Target, a helix-turn-helix transcriptional regulator from Bacteroidales: MALKIREVAKSKGMTMAEIAEKLGINPITLSQSLNGNPTLSRLTEVANVLEVDVSELFVQAKAEEKEVHGCLFIDGKSVVVNNKDELLSLAESLEKE

Starting design, an 87-residue minibinder: SLLKKKKEEAEKKKIIEEYKKRFLALLKKKLGDDVGEKTIDDIVLMLEEELEKSFENLTAAEARIEAGKEFAKFKAYIEEVVAERNN

In silico complex, binder last:
Amino acid sequence: MALKIREVAKSKGMTMAEIAEKLGINPITLSQSLNGNPTLSRLTEVANVLEVDVSELFVQAKAEEKEVHGCLFIDGKSVVVNNKDELLSLAESLEKE
Amino acid sequence: SLLKKKKEEAEKKKIIEEYKKRFLALLKKKLGDDVGEKTIDDIVLMLEEELEKSFENLTAAEARIEAGKEFAKFKAYIEEVVAERNN
């Protein structure tokens, strides 16, 4: 499970040092805990400072991307799509008609 | 002028790189391998972020003064950690 706390902080206009200051801890100590094995309590504190749900601190690239897999029948022919980009490309080609 | 603005931003960027280099050397000297390379890189990035934010709407001359203040704060953070390790 990977963290994206710096990215979330940047979107909120906050620096990591400001988060540490609001928590009342040394920024080096904060970095060590986050790079090690952070507790849920620590992550919740960080999330509260950033005004986000703790779940938003995690990288969920596979969970955030929708899986697209299927077979479509177009003009009596089967077309297989294996990802989002293939579906979008197919849809775009149909619009040209 | 646009040229003057480009020179100010270039000078601010040079100030940031100068202080990152000094800070990295200080971090390695004081904390060494005990914090790990990932944490060292992370703390250097924290200094950079503070400098970039504090430099908003400053001249290069003002930025150099602010950089010294920020560096002193981060140096104190290092000394706090060192003191905690010795206790």

The site combined a nonpolar patch (target M16, P27 and I28) with polar and charged residues, including target R6, T15, E18, N26, S31, Q32 and N35. Binder helix 2 ran across most of it, while helices 1 and 3 also met target I28. All structures and binding outcomes described here came from computation, and none was measured. Each variant was built on, and compared with, the best design so far, called the reference.

E49W with E84L was predicted to be severely damaging, and the variant could not be placed reliably on the target. E49 in helix 2 had formed a salt bridge with target R6, which tryptophan cannot do. E84 in helix 3 had no stable contact, making position 49 the likelier cause.

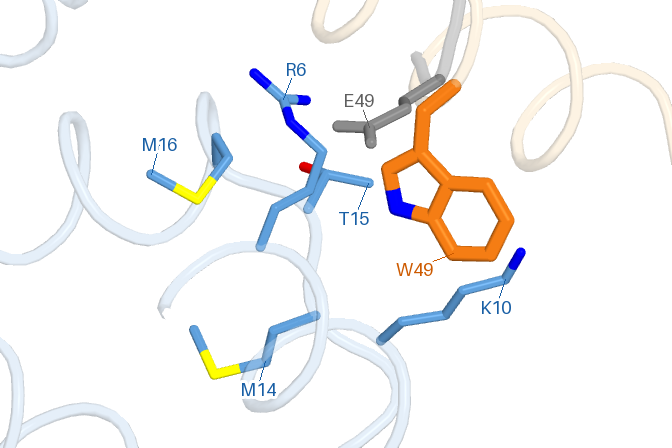
E49W overlaid on the reference pose, with the old side chain gray, the new one orange, and target R6, K10, M14, T15 and M16 blue. Throughout, dashed lines are the polar contacts of just the one model drawn; only those that persist from model to model count as bonds in the text.

L45M with E80R greatly underperformed in silico. L45 in helix 2 had rested against target R6, and E80 in helix 3 had hydrogen-bonded to target N26. No dependable complex emerged to show whether the more flexible methionine or the charge reversal was responsible.

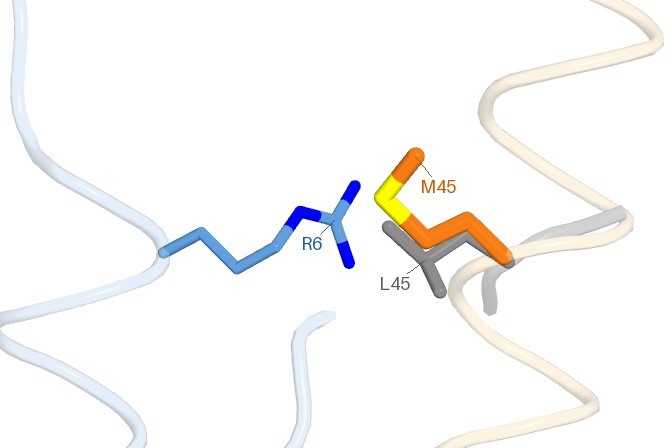
L45M beside target R6.

For K38M with L45Y, the predicted effect was strongly negative. These helix 2 positions had contacted target N35 and R6, respectively, but the variant's placement was uncertain. Both replacements of L45 had now accompanied large losses, hinting that leucine fitted well there, although neither was tested alone.

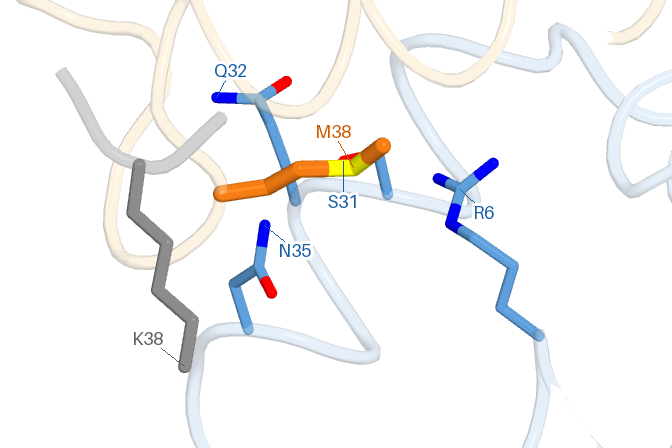
K38M overlaid on the reference pose, near target R6, S31, Q32 and N35.

D34E with E49V was predicted to diminish binding sharply, leaving no well-defined binding mode. D34 in helix 1 had only grazed target Q32, and glutamate preserved its charge. Removing the acid at position 49, with nothing added to pair with target R6, was the more plausible explanation.

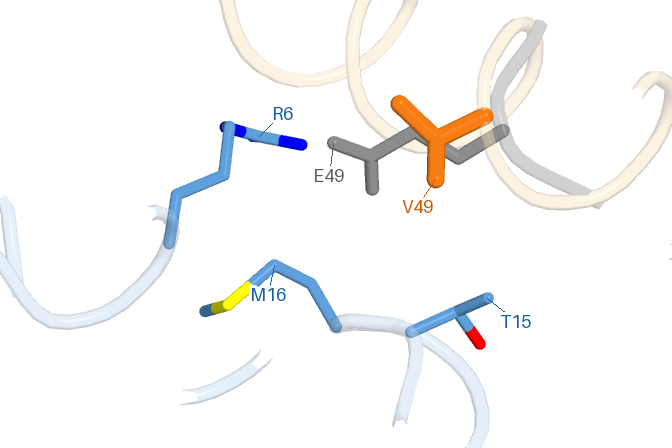
E49V overlaid on the reference pose, near target R6, T15 and M16.

With M46I and E80D, the modelled interaction got weaker. In helix 2, M46 had spanned target M16 and P27, whereas the branched isoleucine touched target M16 and A17. The shorter D80 lost the hydrogen bond to target N26. Reduced reach at either position could have contributed.

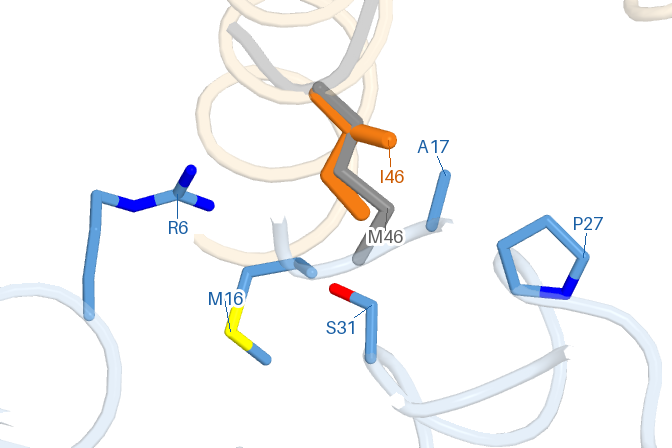
M46I among target R6, M16, A17, P27 and S31.

E50L with K53R underperformed by a wide margin in silico. In helix 2, E50 had hydrogen-bonded to target T15 and touched target A17, while K53 had paired with target E18. Leucine cannot make that hydrogen bond, and arginine presents its charge differently, but without a trustworthy complex the cause remained open.

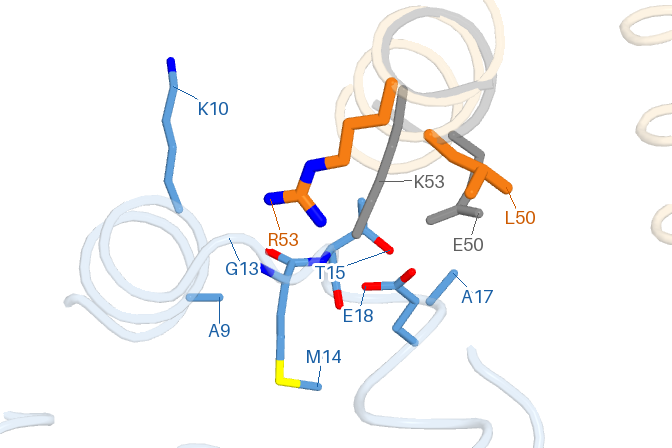
K53R and E50L overlaid on the reference pose, near target G13, T15, A17 and E18.

The predicted effect of E50D with Y77L was negative. D50 kept the hydrogen bond to target T15 but no longer packed against target T15 and A17. In helix 3, L77 retained the tyrosine's contacts with target N26 and P27, and R85 gained a hydrogen bond to target Q32. These contacts did not clearly explain the decline.

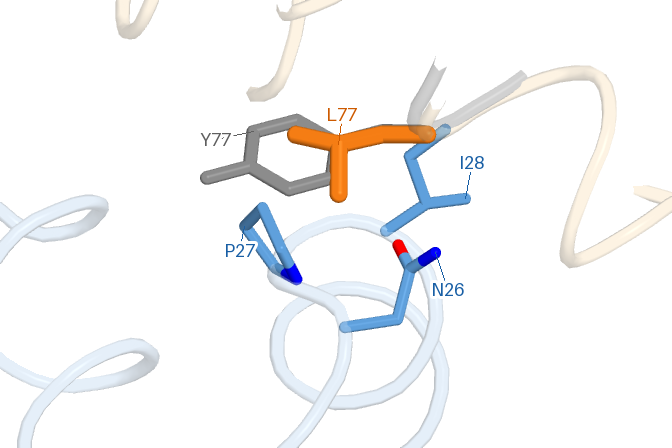
Y77L beside target N26, P27 and I28.

D42E with E50K was predicted to be highly damaging and gave no reliable placement. D42 in helix 2 had linked target R6 and S31 through a salt bridge and hydrogen bonds. A longer acid may have disturbed that geometry, or K50 may have added unfavorable positive charge on the face approaching target R6.

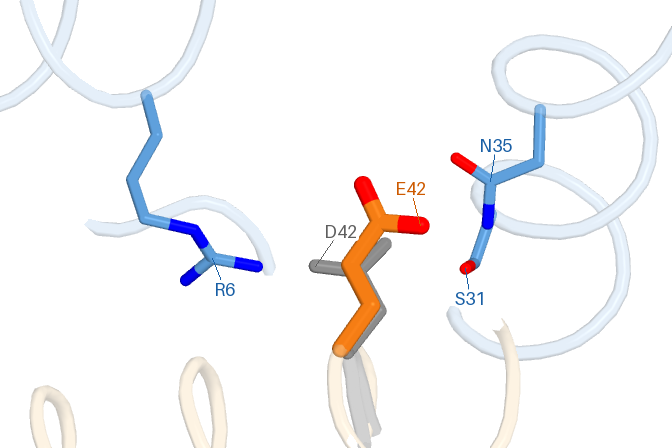
D42E overlaid on the reference pose, near target R6, S31 and N35.

M46D with E49Y left the modelled interaction about as strong as before and was not adopted. Y49 lay against target K10 and T15, and neither it nor D42 formed a salt bridge with target R6. D46 gave up target P27 and took over that pairing. This compensation may explain why losing E49 was tolerated here.

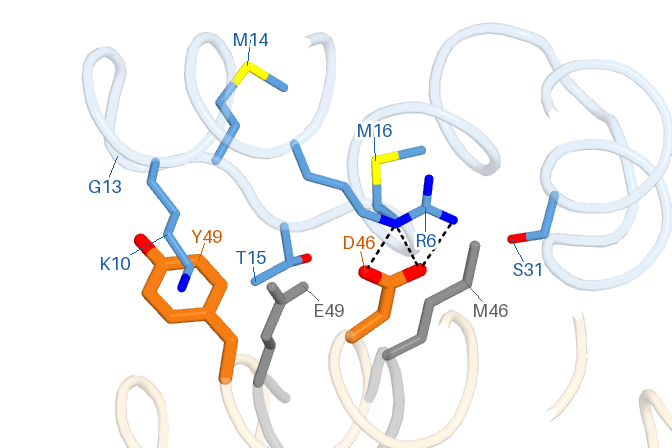
M46D and E49Y near target R6, K10, T15, M16 and S31.

I43V with E80Q outperformed the starting design in silico and became the reference. The smaller V43 in helix 2 kept its hydrophobic contact with target I28 but released target S31. Q80 preserved the hydrogen bond to target N26 with a neutral amide, and Y77 now reached target I28. Either a better fit around the nonpolar patch or removal of the charge might have helped.

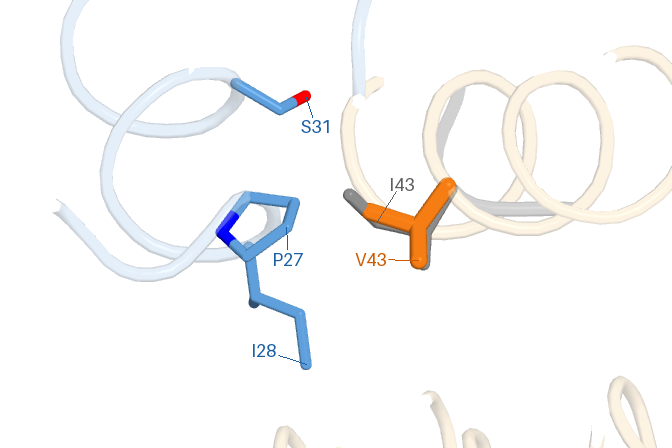
I43V beside target P27, I28 and S31.

M46Y with Y77H made the modelled interaction much weaker. Y46 still touched target M16 and S31 but lost target P27. H77 retained only packing against target N26, losing the backbone hydrogen bond there and its contacts with target P27 and I28. Poorer coverage of the nonpolar patch was a possible cause, even though V43 picked up target P27.

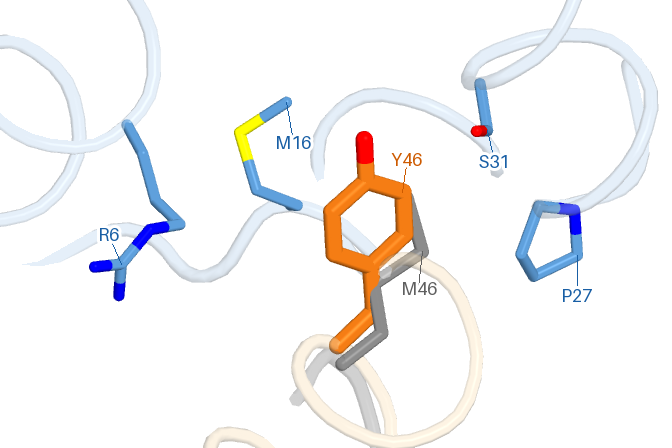
M46Y among target R6, M16, P27 and S31.

T39V with E50T was predicted to boost binding, and both changes were carried forward. In helix 2, valine matched the threonine's shape and stayed against target S31 and Q32, without the hydrogen bond to target N35. T50 scarcely reached target T15 and A17, but it removed a negative charge close to target E18, and E49 gained a hydrogen bond to the backbone of target M16. Relief of repulsion may have contributed, though the earlier E50L and E50K variants showed that removing this charge did not guarantee a gain.

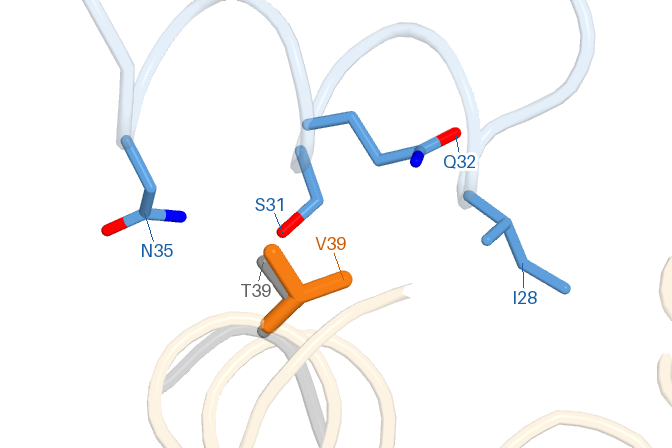
T39V near target I28, S31, Q32 and N35.

M46I with Y77I heavily underperformed the new reference in silico. I46 exchanged target S31 for target A17. I77 gained target I28 while I78 lost it, and neither I77 nor Q80 hydrogen-bonded to target N26. Side chains branched close to the backbone may have fitted poorly at one or both positions.

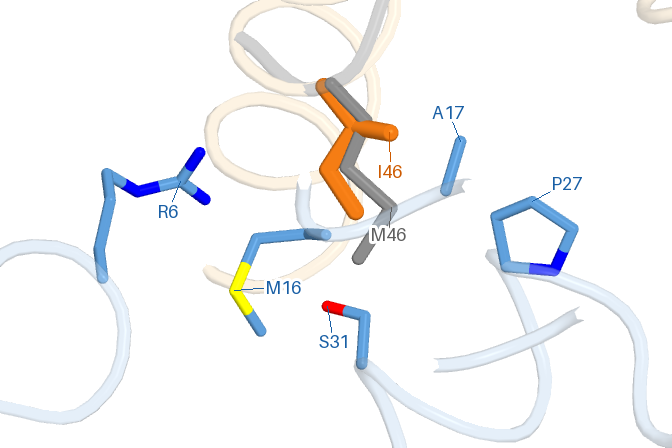
M46I with target R6, M16, A17, P27 and S31.

Y77F with E84Q was predicted to be tolerated but brought no gain, so the reference stood. F77 reproduced the packing against target N26 and P27 and the backbone hydrogen bond, suggesting that the tyrosine hydroxyl was dispensable. Position 84 still had no lasting contact.

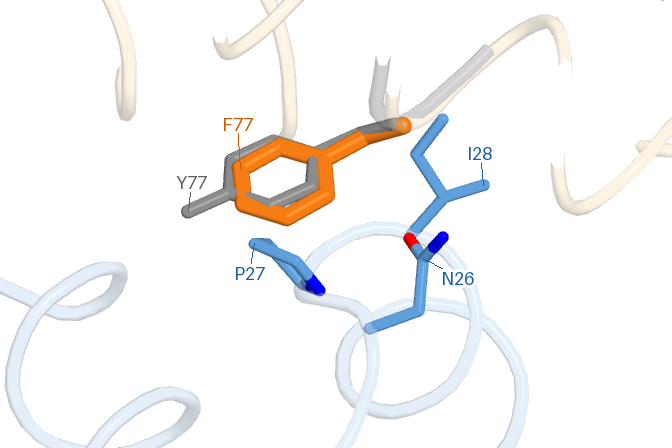
Y77F beside target N26, P27 and I28.

D42N with E49V had a large negative predicted effect, and the binder shifted on the target. N42 kept only a backbone hydrogen bond to target R6, losing its links to target S31 and N35, while V49 touched only target T15. Neither neutral side chain could form a salt bridge with target R6, and the lack of a replacement acid probably mattered.

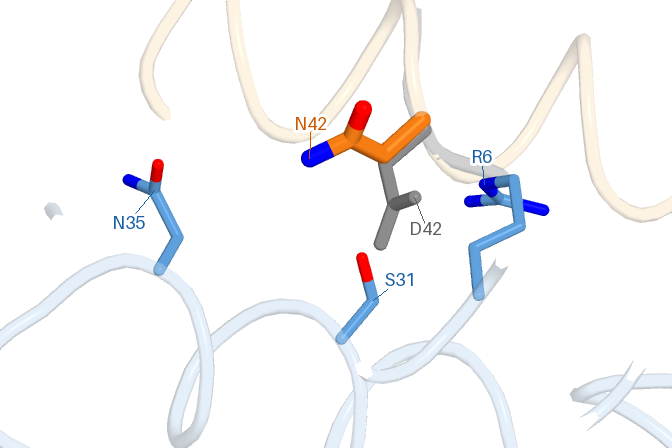
D42N near target R6, S31 and N35.

K29E with G36S performed on a par with the reference in silico and was not retained. Position 29 in helix 1 and position 36 in the following loop made no persistent target contact before or after, consistent with the neutral result.

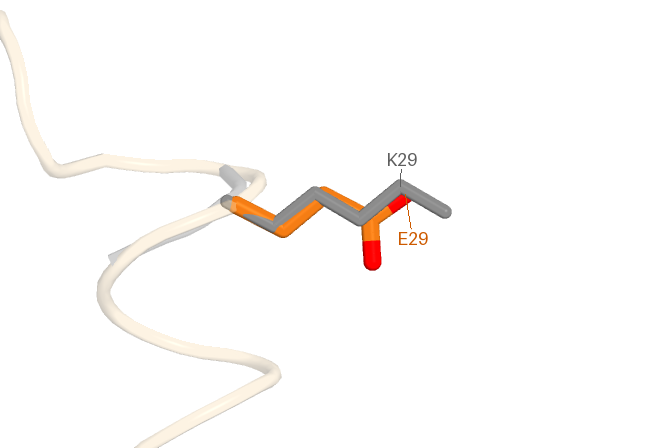
K29E, with no target residue near enough to be drawn.

Y77H with V81D left predicted binding essentially unchanged, and the reference was kept. H77 maintained the contacts with target N26 and P27, and D81 in helix 3 lay against target I28 as valine had, although Q80 lost its hydrogen bond to target N26. The contacts did not explain why a charge was accepted beside a nonpolar residue. Tolerance of histidine here suggested that the earlier loss involved M46Y, alone or in combination, though the references differed.

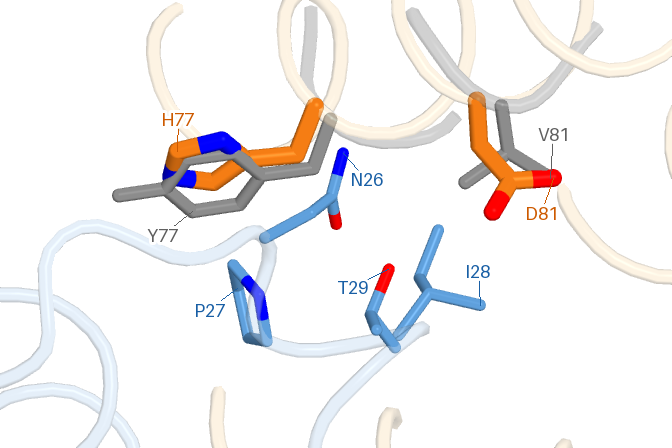
Y77H and V81D beside target N26, P27, I28 and T29.

The predicted effect of K38S with E84T was neutral, and neither change was adopted. S38 only brushed target N35, as lysine did in the reference, and T84 remained unengaged. V39 gained contact with target N35 without evident benefit.

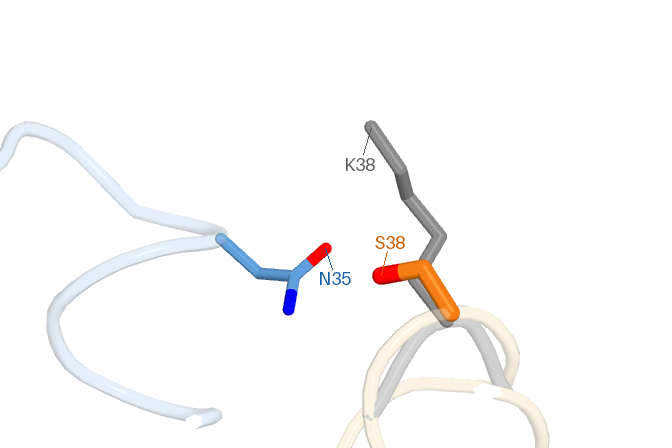
K38S beside target N35.

The best design overall carried T39V, I43V, E50T and E80Q. It far outperformed the starting design in silico, and its interface was modelled with confidence.

Final sequence: SLLKKKKEEAEKKKIIEEYKKRFLALLKKKLGDDVGEKVIDDVVLMLEETLEKSFENLTAAEARIEAGKEFAKFKAYIEQVVAERNN

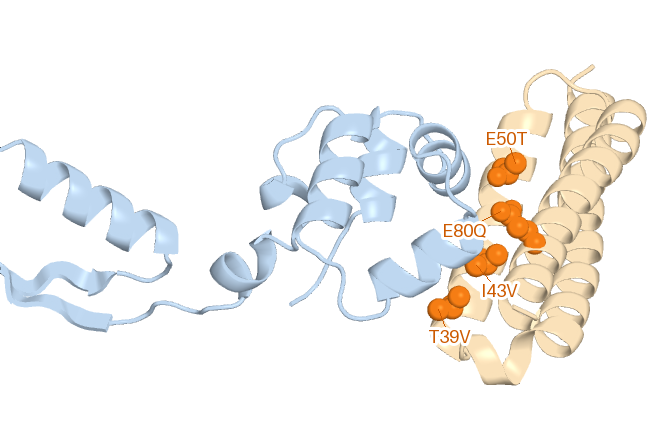
The final complex, with the target pale blue, the binder pale orange, and T39V, I43V, E50T and E80Q as orange spheres.

Taken together, the predictions favored acidic side chains facing target R6, supplied by binder D42 and E49, with L45 alongside. An acid at position 46 appeared able to substitute. Near target E18 they favored the salt bridge from K53 and a small, neutral threonine at position 50. Across the middle of the site they favored nonpolar side chains: flexible M46 against target M16 and P27, compact V39 against target S31 and Q32, and V43 with L31, I78 and V81 around target I28. Target N26 and P27 were best served by a flat ring at position 77, with Q80 as a neutral hydrogen-bond partner for target N26.

The predictions argued against removing acids near target R6 without replacement, lengthening D42, replacing L45, putting isoleucine or tyrosine at position 46, or using an aliphatic side chain at position 77. Binder positions 29, 36, 38, 81 and 84 each accepted at least one substitution. Because every variant combined two changes, these preferences for individual positions remained inferences.